The target is 2,4-dihydroxyhept-2-ene-1,7-dioic acid aldolase from the Parcubacteria group, or possibly one domain of it.

Target sequence: MEKEYDDWNKLKKDLSTKKSNIFFHKGDIWFASIGKNIGDEEDGKHSSFERPILIVRKFNNNIFLGIPLTLNEEKEGKYYHKLNSFSGSTAILSQVRLFDAKRLLRIIGKVENEELKEVKSKIRKIV

Starting minibinder sequence: SLEPSFAKMSPEDAKILRSFVDMAIRKGQLTPEIIEMVREFPSMSPEAQEDLKLAAKLKLALQ

All structures and changes in binding described here are computational predictions, not laboratory measurements.

## Design 1: D51E

Each design is compared with the template, the best binder so far, initially the starting sequence. D51E, in binder helix 4, is computed to be unfavorable. It lengthens an acidic side chain, but neither version docks reliably, so contacts cannot explain the difference.

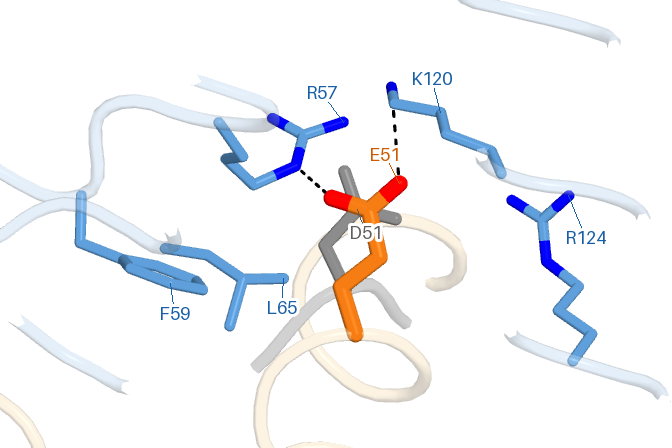
Binder edit D51E with target R57, F59, L65, K120 and R124, showing the old side chain in gray, the new in orange and target residues in blue. The close-ups each come from a single predicted structure, whose polar contacts are dashed; the text follows the consensus of the predictions, so the two can differ.

## Design 2: L52F

L52F, also in helix 4, is inferior by the score. An aromatic ring offers more nonpolar surface than leucine, but the binder's placement remains uncertain.

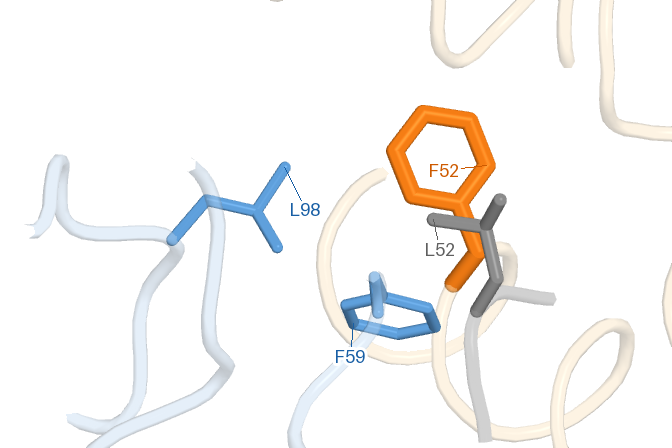
Binder edit L52F with target F59 and L98.

## Design 3: E40Q, A48D, D51S, L54Q

Combining E40Q in helix 3 with A48D, D51S and L54Q in helix 4 is computed to be unfavorable. Two acids are removed and two nonpolar residues become polar, one of them acidic. No dependable interface emerges to explain the loss.

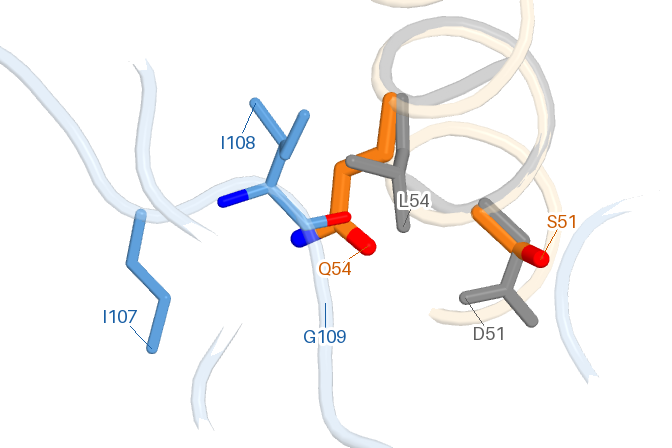
D51S and L54Q with target I107, I108 and G109, the old binder overlaid on the new pose.

## Design 4: E40D, E47Q, D51Y, L52F

The design carrying E40D, E47Q, D51Y and L52F is inferior by the score. Helix 3 gets a shorter acid, while helix 4 loses two charges and gains two rings. Docking is still unresolved.

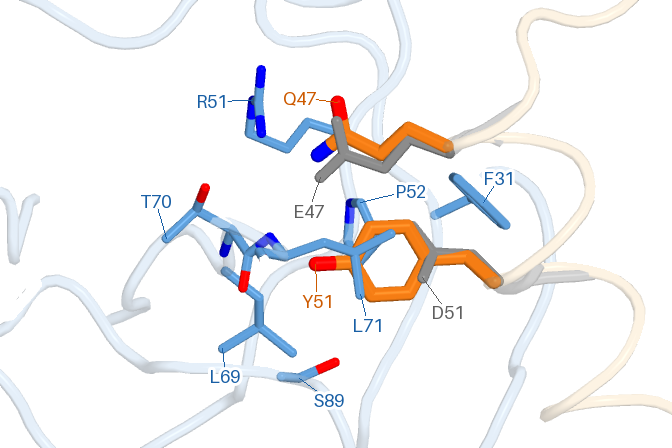
D51Y and E47Q with target F31, R51, P52, L69, T70 and L71, the old binder overlaid on the new pose.

## Design 5: E47Q, D51S, L58K

Together, E47Q, D51S and L58K are computed to be unfavorable. They make helix 4 more positive and remove a leucine, without producing any trustworthy contacts.

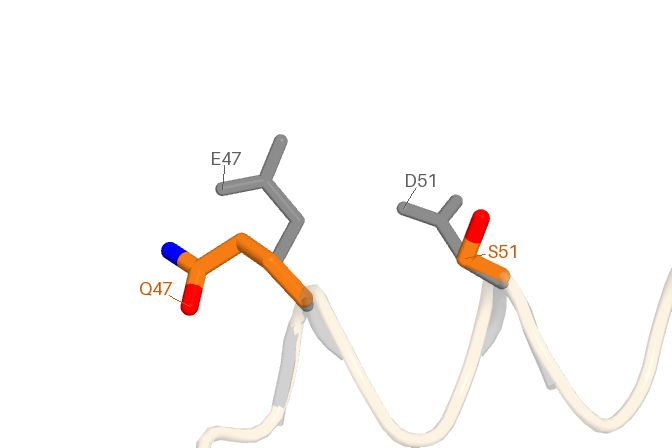
D51S and E47Q, the old binder overlaid on the new pose, with no target residue near enough to draw.

## Design 6: M37A

With M37A in helix 3, the binder is inferior by the score. A long nonpolar side chain shrinks to a methyl group, but the uncertain placement leaves the cause open. The starting sequence remains the template.

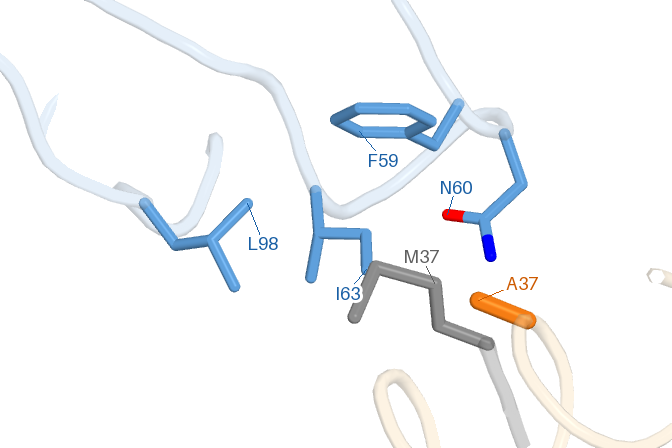
Binder edit M37A with target F59, N60, I63 and L98.

## Design 7: S19A, E36Q, L52F, A55F

The combination of S19A, E36Q, L52F and A55F is computed to be strongly favorable. The binder now adopts a well-defined position on the target. In helix 4, F52 lies against target F59 and L98, and F55 against target L65, V96 and L98. Q36 in helix 3 meets target I63, while A19 in helix 2 makes no persistent contact.

The two rings plausibly anchor the binder by covering a hydrophobic patch centered on the target's strands. L52F alone does not help in design 2, so any benefit from it seems to depend on the accompanying edits, none of which is isolated. All four enter the template.

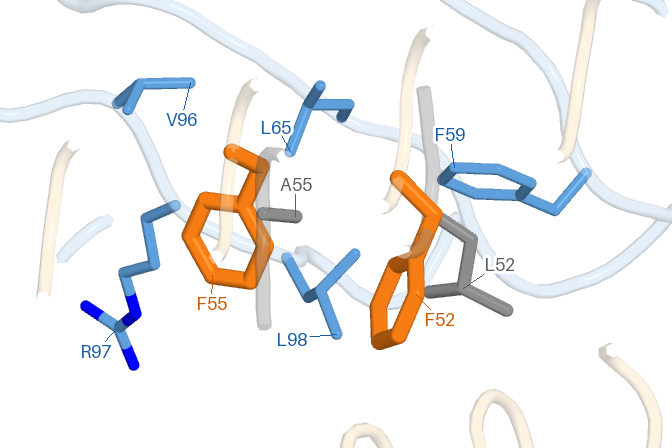
Binder edits A55F and L52F with target F59, L65, V96, R97 and L98.

## Design 8: R26K

R26K in helix 2 is computed to be roughly neutral. Both side chains are positive and neither engages the target consistently, which fits the lack of effect. The template keeps R26.

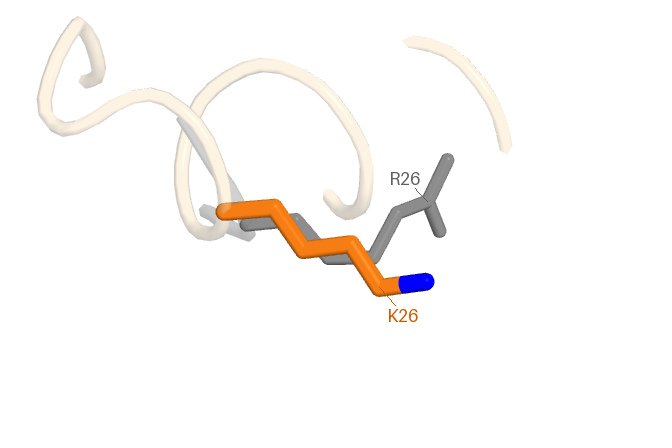
Binder edit R26K, with no target residue near enough to draw.

## Design 9: I34Y, D51E, F52L

I34Y, D51E and F52L yield a design that is far inferior by the score. In the template, binder I34 grazes target L98, D51 forms salt bridges with target R57 and K120, and F52 covers target F59 and L98. The edited binder no longer docks reliably. Altered salt-bridge geometry, the missing ring or the bulky tyrosine could each contribute.

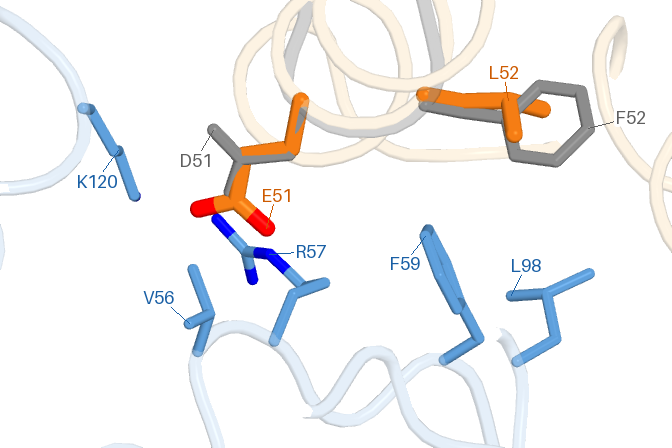
D51E and F52L with target V56, R57, F59, L98 and K120, the variant overlaid on the template's pose.

## Design 10: A48D

A48D alone is computed to be strongly unfavorable. The template's alanine, in helix 4, fits against target R57 and F59, whereas aspartate leaves the binder without a defined position. An acid might seem a natural partner for arginine, but this site probably has little room, and burying a carboxylate beside phenylalanine would cost it its hydration.

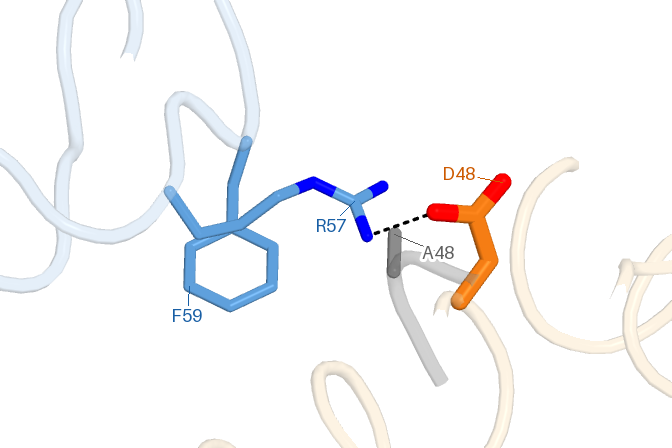
Binder edit A48D with target R57 and F59.

## Design 11: F6Y, P32K, I34M

The design with F6Y, P32K and I34M is superior by the score. Position 6 in helix 1 and position 32 in helix 3 have no stable target contacts before or after. M34, however, rests against target L98, which isoleucine only brushed. Methionine's longer, flexible chain may reach the patch better, although indirect effects of the other edits cannot be excluded. All three are carried forward.

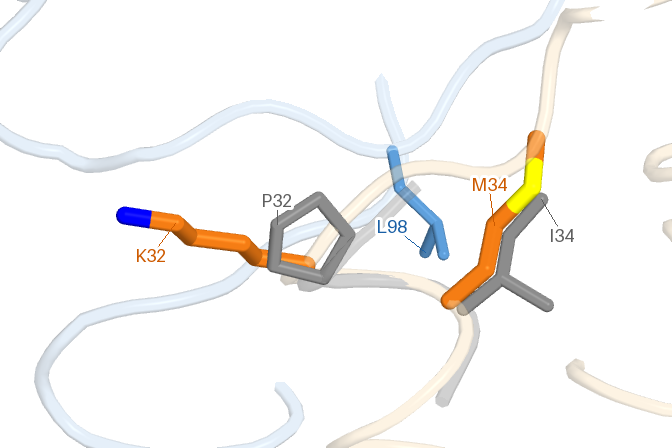
Binder edits I34M and P32K with target L98.

## Design 12: D51E

On the current template, D51E is computed to be highly unfavorable. Binder D51 nestles against target R57, on a strand, and K120, on a helix, pairing with both charges. With glutamate, reliable docking disappears. Since the charge is unchanged, the likely problem is length: one extra methylene may displace the carboxylate from where it can reach both partners. This edit alone could account for the loss in design 9.

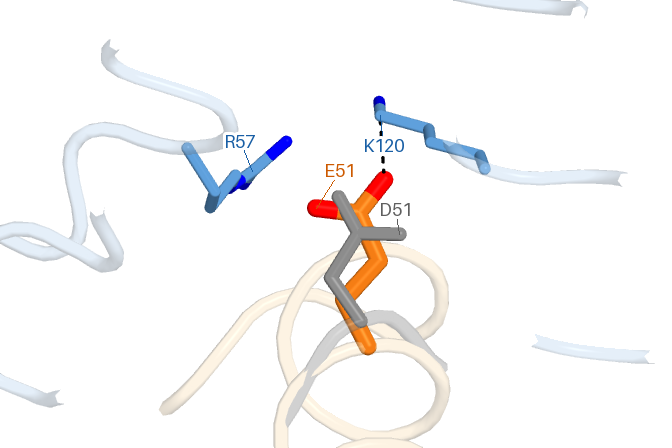
Binder edit D51E with target R57 and K120.

## Design 13: E33L

E33L in helix 3 is computed to be favorable. The glutamate lies against target I63 and L98, with its charge close to the similarly negative target D100. Leucine keeps both hydrophobic contacts and also packs against target F99 and D100. The gain probably comes from relieving repulsion while better matching a largely nonpolar surface. This design becomes the template.

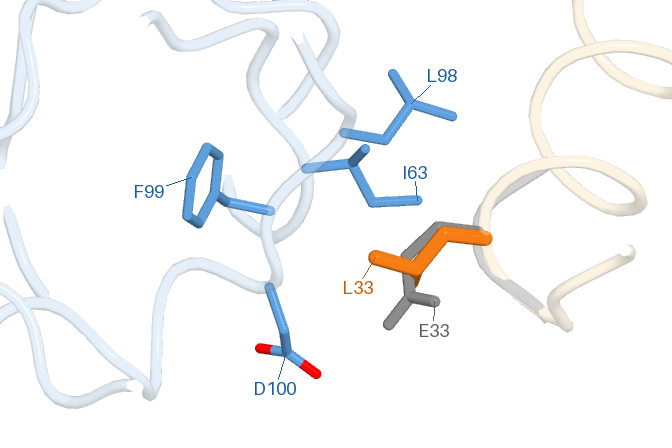
Binder edit E33L with target I63, L98, F99 and D100.

## Design 14: E47I, F52Y, L58M, A61F

Making E47I, F52Y, L58M and A61F in helix 4 leaves the binder far inferior by the score. In the template, E47 skims target R57, F52 sits on the hydrophobic patch, L58 contacts target I123, I126 and V127, and A61 just reaches the last two. The variant has no dependable placement. A buried hydroxyl at 52 or crowding at 61 could be responsible, but the edits cannot be separated.

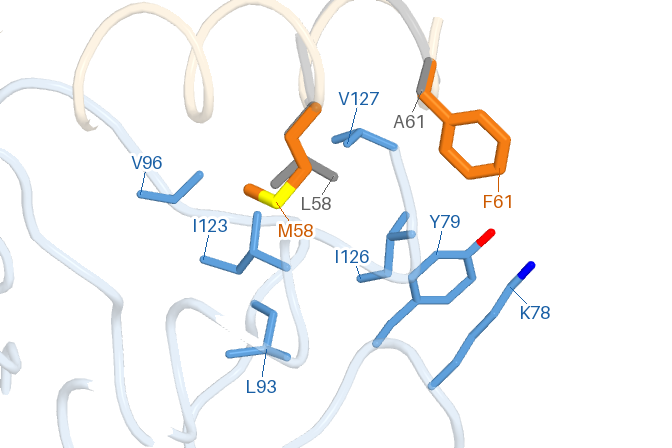
L58M and A61F with target K78, Y79, L93, V96, I123, I126 and V127, the variant overlaid on the template's pose.

## Design 15: Q36L, K57M, K59Y

The set Q36L, K57M and K59Y is computed to be strongly unfavorable. L36 loses glutamine's contact with target I63, and M57 in helix 4 loses lysine's contact with target V127. Binder K59 had touched target V96 and hydrogen-bonded to the backbone of the target loop at S94 and V96, whereas Y59 meets target L71 instead.

The whole binder shifts, also breaking M34's contact with target L98 and E40's hydrogen bond to target N60. The lysine's backbone bonds may help hold the binder in register, a role that added hydrophobicity would not replace.

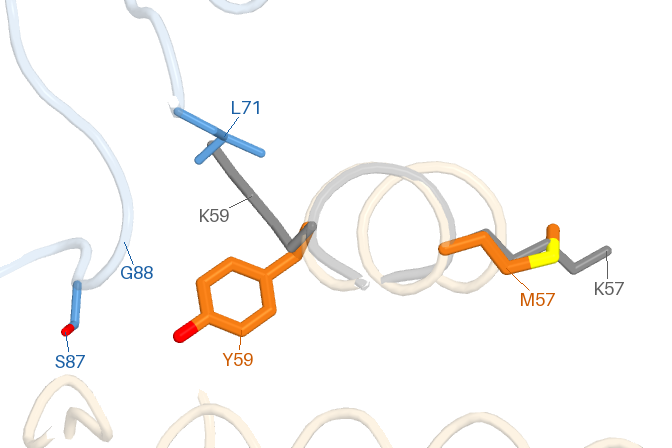
K59Y and K57M with target L71, S87 and G88, the old binder overlaid on the new pose.

## Design 16: R39K, F55Y, L58F

With R39K, F55Y and L58F, the design is much inferior by the score. Position 39 in helix 3 has no lasting target contact either way. Y55 retains phenylalanine's neighbors, target L65, V96, R97 and L98. F58 keeps leucine's contacts and adds target Y79, L93, S94 and V96, yet elsewhere binder A48 loses target R57 and binder K59 no longer packs against target V96.

Broader contact at one position therefore need not improve predicted binding. The larger ring at 58 may unseat helix 4, or the hydroxyl at 55 may suit its nonpolar surroundings poorly.

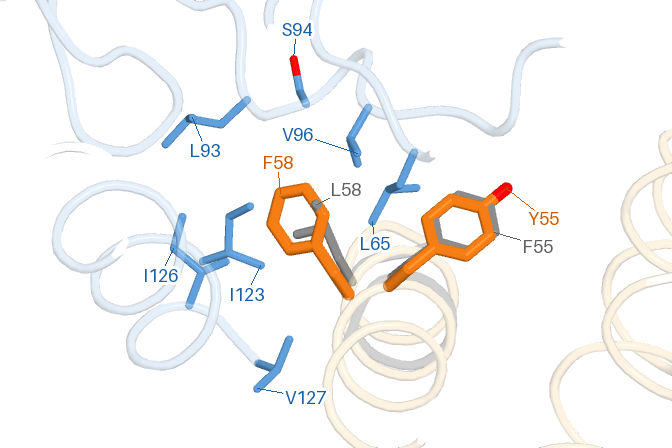
Binder edits L58F and F55Y with target L65, L93, S94, V96, I123, I126 and V127.

## Design 17: L33E, Q36E, L58F

L33E, Q36E and L58F are jointly computed to be very unfavorable. The template's L33 and Q36 both touch target I63, and its L58 fits against the target's C-terminal end. After editing, the binder's position is uncertain. Restoring the acid near target D100 reverses the gain of design 13, while the second acid and the bulkier residue at 58 may add to the cost.

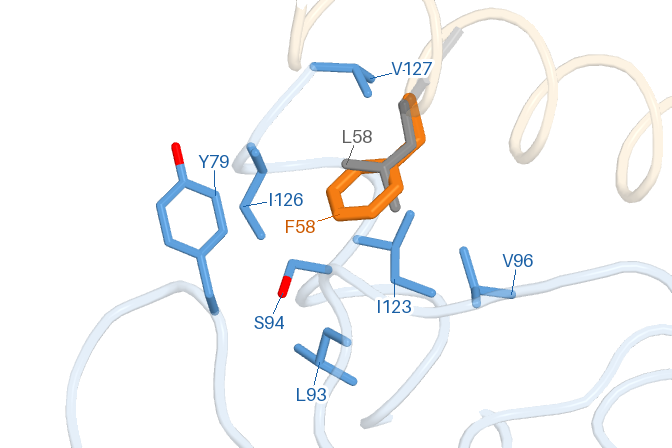
Binder edit L58F with target Y79, L93, S94, V96, I123, I126 and V127.

## Design 18: E40F, E47I, A48Q, F52L

The variant with E40F, E47I, A48Q and F52L is far inferior by the score. Phenylalanine cannot make E40's side-chain hydrogen bond to target N60, and isoleucine removes an acid near target R57. Glutamine enlarges the apparently tight position 48, and leucine removes the ring against target F59 and L98. Reliable docking is lost, with no single edit identifiable as the cause.

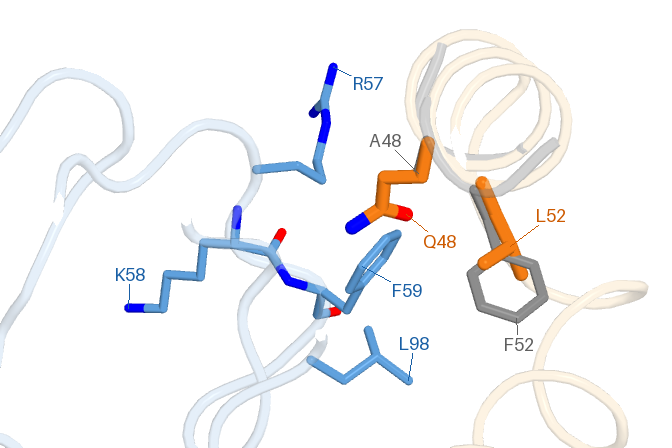
F52L and A48Q with target R57, K58, F59 and L98, the variant overlaid on the template's pose.

## The resulting binder

Design 13 is the best overall, far superior to the start by the score and with a confidently predicted interface. It carries F6Y, S19A, P32K, E33L, I34M, E36Q, L52F and A55F.

Final sequence: SLEPSYAKMSPEDAKILRAFVDMAIRKGQLTKLMIQMVREFPSMSPEAQEDFKLFAKLKLALQ

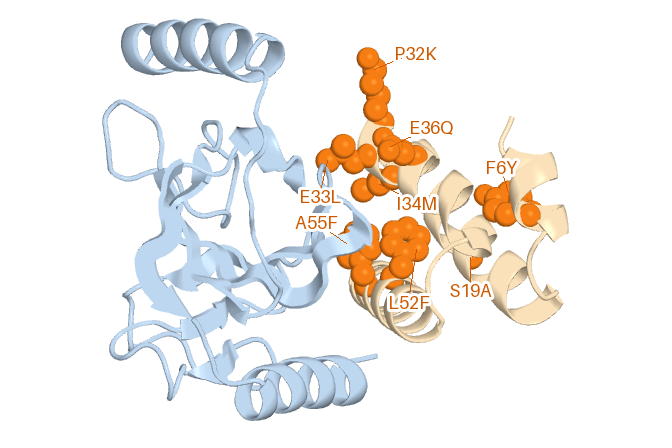
The whole final complex, with the target pale blue, the binder pale orange and side chains that differ from the start as orange spheres.

The predictions favor a binder that covers the target's hydrophobic patch of F59, I63, L65, V96 and L98. Here that means phenylalanines at binder positions 52 and 55, supported by the nonpolar L33, M34, M37 and M44 and the uncharged Q36. Binder L54 and L58 extend the interface to target I123 and V127. Around this core, the favored design has a small alanine at 48, a short acid at 51 for target R57 and K120, E40 bonding to target N60, and K59 bonding to the target backbone at S94 and V96.

Single edits argue most clearly against an acid at binder position 33 or 48 and against lengthening D51. Combined edits suggest, less certainly, avoiding tyrosine or leucine at 52, tyrosine at 55, a ring at 58 and the replacement of binder K59.